The target is a bacterial transcriptional regulator of the PadR family.

Target sequence: MGDAPLSTPVFQILLSLADADLHGYAIIQDVAARTDGDVRLTASTLYAAVKRLLDADWIEELAPRERPPDDDARRRYYRLTPSGRRAVRTEARRLERLTAMARAKRVLPPLRPGDT

Starting minibinder sequence: SRAVRELGRELDDEDFRRARRILRRRARDRSLSRRERRGYRAIHDALVALRRDPGGAPEPMARVDRFSDADLEPLLMALVLAILA

This is the structural model for those sequences.
């Protein structure tokens, strides 16, 4: 995983987990909603990404005691680890720099004062 | 179909065995619709065929290809979520 740019599936999964611990179906729903359907994770893509993220210790599965109190005991929840949080932050900063360059080269219009 | 081929390429040996157990159970699960059971059986036979030969034996692949990707994708997603649990 290292310092290389993250794939779109990996970045979107990590981003979904940045502010909530989610089960796999909730991750799929969140990615689709945030990207207005432009990114829809397939089963094979989800499998490969989650296996890599678990292997890298960027996400971890919650223990049963840590799950939301009103949840079905059958669902598995995931959360970012400290390493995963660092990884998504690094990628977000890289994308921010690339967007700034696109504006400098007039691919994107200039920001207005107060825009982020 | 393409979805089954992609998943077959990604599954490691342990998860392939796990997938087979889940698929066999669901193919016989009377709480599921007949179409769902047939879909899981078709997925099972295709994954086995792909494991034996990289291109997949024609009969199992033709059978799974009769399902649309829209019909297969929910079944494949449910399978993956069960494998990863």
């Amino acid at each position: 995983m290292g310092d290389a740019p993250l794939s779109t599936p990996v970045f979107q999964i990590l981003l979904s987990l940045a502010d909530a611990d989610l089960h796999g179906y909730a991750i799929i729903q969140d990615v689709a909603a945030r990207t207005d359907g432009d990114v829809r994770l397939t089963a094979s893509t989800l499998y490969a990404a989650v296996k890599r993220l678990l292997d890298a210790d960027w996400i971890e599965e919650l223990a049963p005691r840590e799950r939301p109190p009103d949840d079905d005991a059958r669902r598995r929840y995931y959360r970012l680890t400290p390493s995963g949080r660092r990884a998504v932050r690094t990628e977000a900063r890289r994308l921010e720099r690339l967007t700034a360059m696109a504006r400098a080269k007039r691919v994107l219009p200039p920001l207005r004062p107060g825009d982020t | 179909s393409r979805a089954v081929r992609e998943l077959g390429r990604e599954l490691d040996d342990e998860d392939f065995r796990r997938a087979r157990r889940i698929l066999r159970r669901r193919a016989r699960d009377r709480s599921l619709s007949r179409r769902e059971r047939r879909g899981y059986r078709a997925i099972h036979d295709a994954l086995v065929a792909l494991r034996r030969d990289p291109g997949g034996a024609p009969e199992p692949m033709a059978r799974v290809d009769r399902f649309s990707d829209a019909d297969l994708e929910p079944l494949l997603m449910a399978l993956v979520l069960a494998i990863l649990a």

All structures and binding effects described here come from calculation, not experiment.

What does D15E do, given that the binder's D15 rests against target Y47, hydrogen-bonds to it and forms a salt bridge with target K51?

Predicted affinity decreases sharply, and the starting design remains the incumbent. Glutamate keeps both polar links but loses the packing, while binder L7 leaves target S44. The extra methylene probably disturbs a closely spaced arrangement.

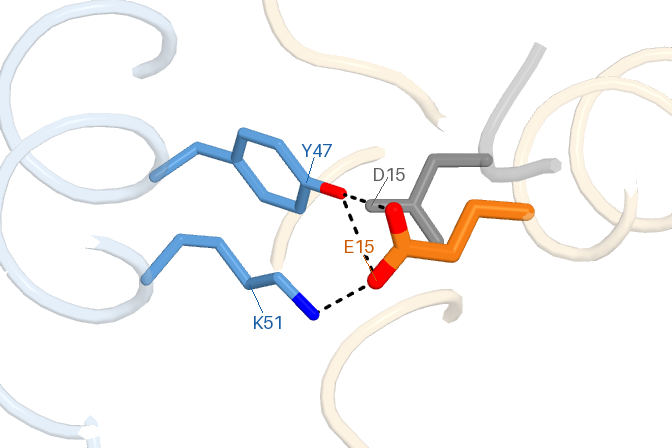
D15E is shown with the old side chain gray, the new one orange, and target Y47 and K51 blue. Only one of the repeated predictions is pictured each time, with dashes for its possible hydrogen bonds; only those that persist from model to model count as bonds in the text.

What about A85E, at the binder's last residue, which touches target R76?

This is predicted to bind better and becomes the incumbent. E85 hydrogen-bonds to R76 through its backbone. A negative charge near arginine may also help, although no salt bridge appears.

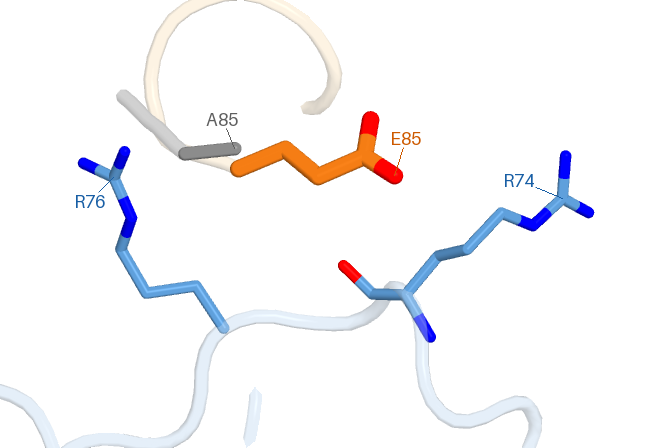
A85E is shown with target R74 and R76.

How do L7F and M77R fare, when binder L7 touches target S44 and Y47, and binder M77 lies against target I28, T42 and A43?

The pair ranks worse. F7 keeps leucine's partners, but R77 retains only I28, and binder E6 loses its hydrogen bond to S44. A charged group may suit methionine's largely nonpolar patch poorly, though neither mutation is tested alone.

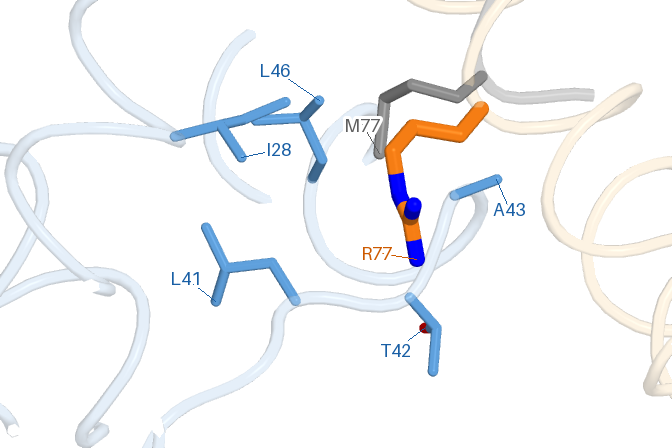
M77R is shown among target I28, L41, T42, A43 and L46.

What if L7N replaces that same leucine, while V80R replaces a binder valine touching target A43 and Y47?

The calculation strongly disfavors this step. It cannot place the binder reliably, so there are no new contacts to interpret. Losing two hydrophobic neighbours of Y47 at once is a plausible cause.

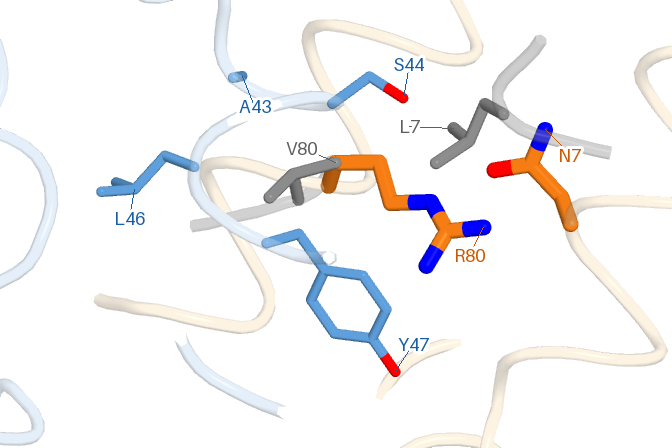
V80R and L7N are shown with target A43, S44, L46 and Y47.

What happens when M77K replaces the methionine beside target I28, T42 and A43, and E85A removes the glutamate whose backbone bonds to target R76?

A weaker binder is expected. K77 keeps those three contacts and hydrogen-bonds to the backbone of target L41, while A85 merely touches R76. Undoing the earlier gain probably contributes, so lysine's own effect is unclear.

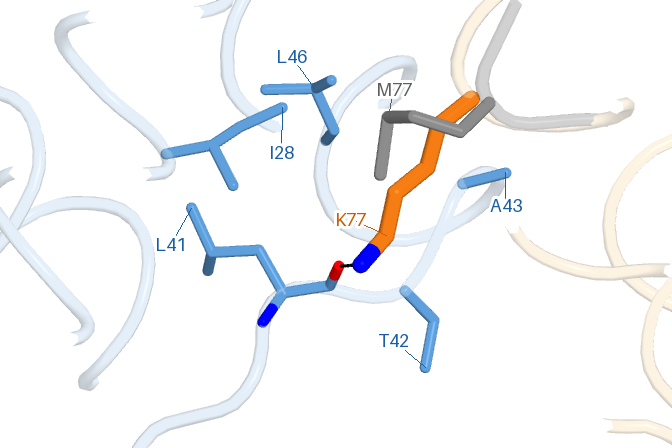
M77K appears with target I28, L41, T42, A43 and L46.

How does L11Q affect the binder loop, where L11 leans on target Y47?

Predicted affinity decreases. Glutamine still reaches Y47, but the tyrosine loses its contact with binder I83 and its hydrogen bond to the backbone of binder D12. Leucine's shape and nonpolar surface may help seat the loop.

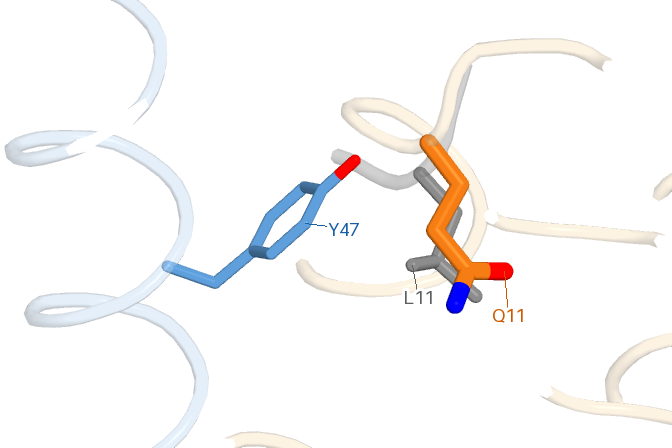
L11Q is shown beside target Y47.

What comes of combining L11Y and D15E, at two binder positions touching target Y47, the second also paired with target K51?

The design ranks far worse. Both new residues preserve their predecessors' contacts, yet binder D12's backbone and I83 again lose hold of Y47. The first step makes D15E a likely contributor, perhaps by displacing its neighbours.

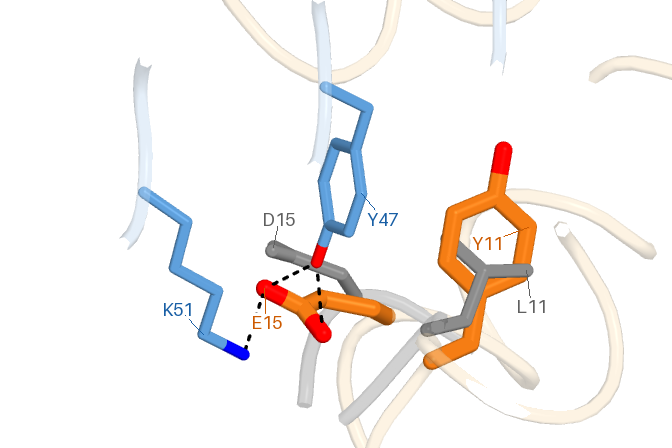
D15E and L11Y appear with target Y47 and K51.

What do L7W and E85W bring, in place of a leucine against target S44 and Y47 and a glutamate bonded to target R76?

This version is predicted to bind much worse. W7 keeps the same partners, W85 trades R76 for target G24 and Y78, and binder E6 no longer bonds to S44. The bulky rings may shift the binder, but their effects cannot be separated.

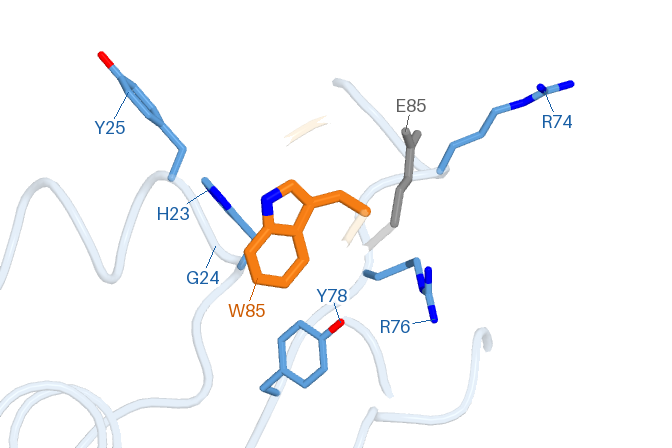
E85W is shown with target H23, G24, Y25, R74, R76 and Y78.

Where does D12T lead, given binder D12's salt bridge with target K51 and its backbone hydrogen bond to target Y47?

Predicted affinity is essentially unchanged, and the incumbent stays. Threonine keeps the backbone bond and gives up the salt bridge. That bridge seems dispensable, possibly because binder D15 also pairs with K51.

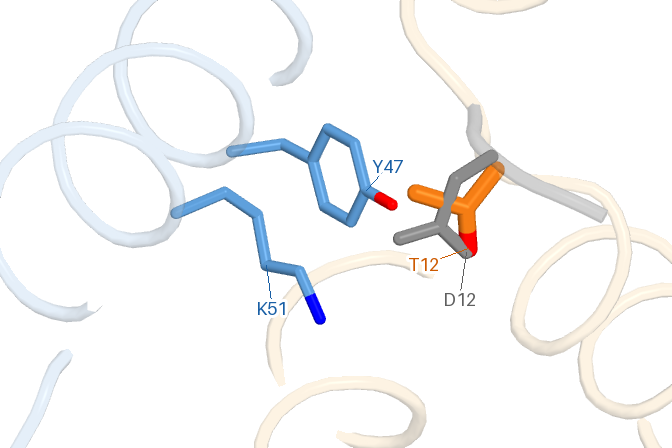
D12T is shown near target Y47 and K51.

Binder E10 touches target Y47 and A48 and forms a salt bridge with target R52; what if E10L accompanies D15E, at the aspartate linking Y47 and target K51?

The combination is heavily disfavored by the calculation. L10 keeps the packing but loses the bridge. E15 holds both its partners, yet binder L7 leaves target S44 and binder D12 loses its backbone bond. Since D15E is costly alone, little can be concluded about E10L.

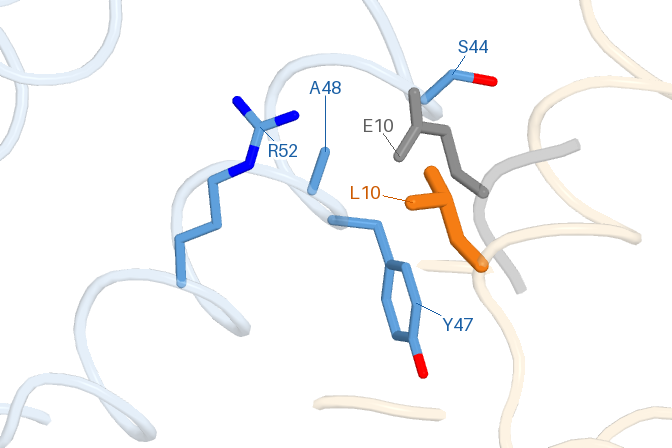
E10L appears with target S44, Y47, A48 and R52.

What follows from E6T and D15L, which replace the binder's hydrogen-bond partner for target S44 and its aspartate at target Y47 and K51?

A much weaker binder is expected, and the modelled complex is too uncertain to read. Leucine can make neither of aspartate's polar links, which may explain the loss, though E6T could share responsibility.

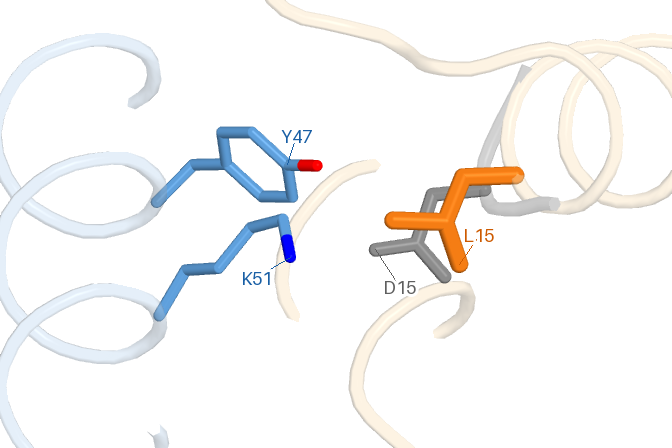
D15L is shown with target Y47 and K51.

How does L11Y behave alone, replacing the loop leucine against target Y47?

It ranks worse. Y11 touches Y47, but binder D12's backbone bond and I83's contact disappear, as they do with glutamine. Simply reaching Y47 seems insufficient. The larger drop when D15E is included suggests that mutation adds its own penalty.

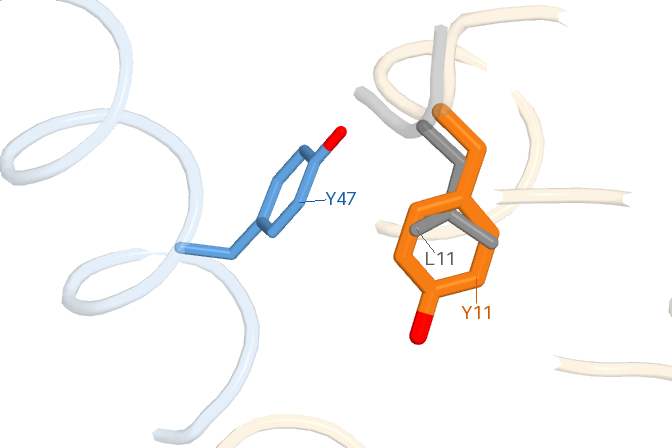
L11Y appears beside target Y47.

What is the effect of L84V, where binder L84 nestles against target Y47 and V50 and its backbone bonds to target R76 and Y78?

It ranks about level and is not kept. Valine retains only the Y78 bond. Elsewhere, binder V80 meets target L46, binder I83's backbone bonds to R76, and binder E85 switches from R76 to target H23. These adjustments may offset the lost packing.

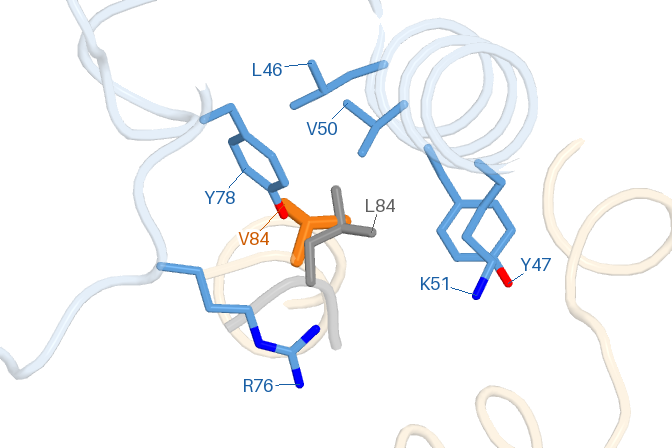
L84V is shown among target L46, Y47, V50, K51, R76 and Y78.

How do E6N and L81A fare, when binder E6 hydrogen-bonds to target S44 and binder L81 rests on target G24 and Y25?

Predicted affinity increases, and both mutations join A85E in the incumbent. N6 only grazes S44, while A81 touches Y25 and target I28. Binder M77 gains target L46, although binder I83 leaves target Y47 and binder E85 loses its bond to target R76. A smaller residue at 81 may let the helix settle closer, but neither mutation can be credited separately.

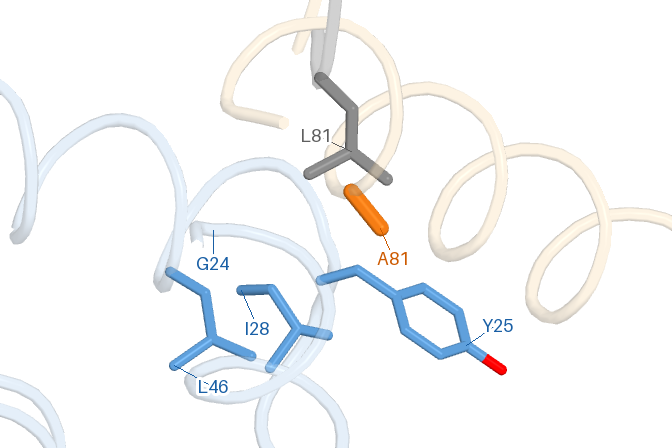
L81A appears with target G24, Y25, I28 and L46.

What about L84M, at the leucine now touching target Y47 and V50, with a backbone bond to target Y78?

Predicted affinity decreases steeply. Methionine lies against target G24, V50 and Y78, without the Y47 contact or the backbone bond. Binder M77 also loses target L46, and binder A81 loses target I28, suggesting that the longer side chain unseats the helix.

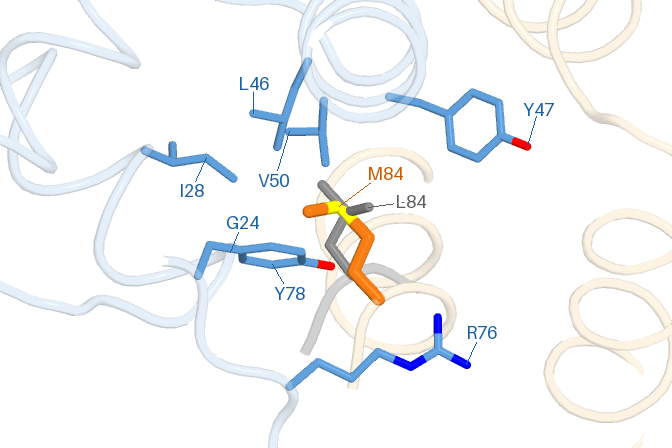
L84M is shown with nearby target residues, including G24, Y47, V50 and Y78.

What do L11I and D12Y do to the binder loop, where L11 touches target Y47 and D12 links to both Y47 and target K51?

The design is predicted to bind worse, so the incumbent stands. I11 scarcely reaches Y47. Y12 keeps the backbone bond, rests against K51 without a salt bridge and hydrogen-bonds to target D55. Binder E14 now pairs with K51, and binder I83 regains Y47. Poorer packing at 11 may outweigh these gains, but the contacts do not settle it.

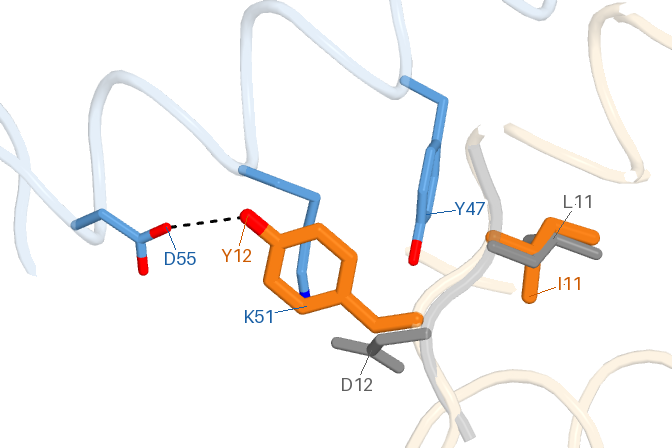
D12Y and L11I appear with target Y47, K51 and D55.

Which design ranks best overall?

It carries E6N, L81A and A85E, has a confidently modelled interface, and is predicted to bind far better than the start.

Final sequence: SRAVRNLGRELDDEDFRRARRILRRRARDRSLSRRERRGYRAIHDALVALRRDPGGAPEPMARVDRFSDADLEPLLMALVAAILE

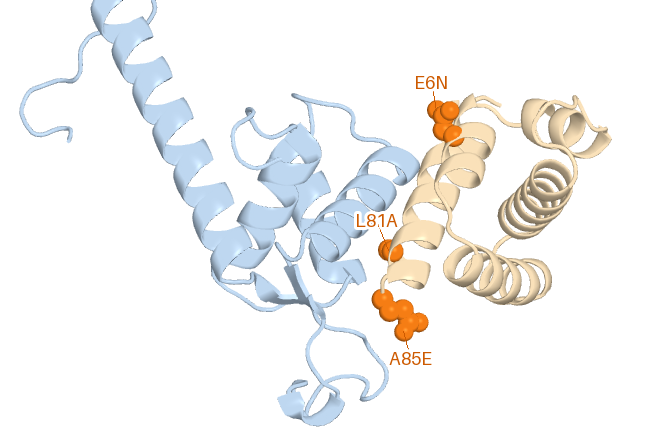
The final complex shows the target in pale blue and the binder in pale orange, with the E6N, L81A and A85E side chains as orange spheres.

What does this target want from a binder?

The predictions favor surrounding target Y47 with the binder's nonpolar L7, L11, V80 and L84, supported by E10 and the backbone of D12. Leucine is preferred to glutamine or tyrosine at binder position 11. At 15, the calculation favors a short aspartate linking target Y47 and K51, and even glutamate is costly. Position 12 tolerates threonine, and 84 tolerates valine but not methionine.

Along the binder's last helix, the favored design places E73 against target T42 and A43, and the flexible, nonpolar M77 across target I28, T42, A43 and L46. It has a small alanine at 81, tested only together with N6, and ends in glutamate. The predictions argue against lengthening D15 or reshaping L11. Less certainly, because the evidence comes from paired mutations, they also disfavor positive charges at 77 and 80, aromatic rings or asparagine at 7, and tryptophan at 85.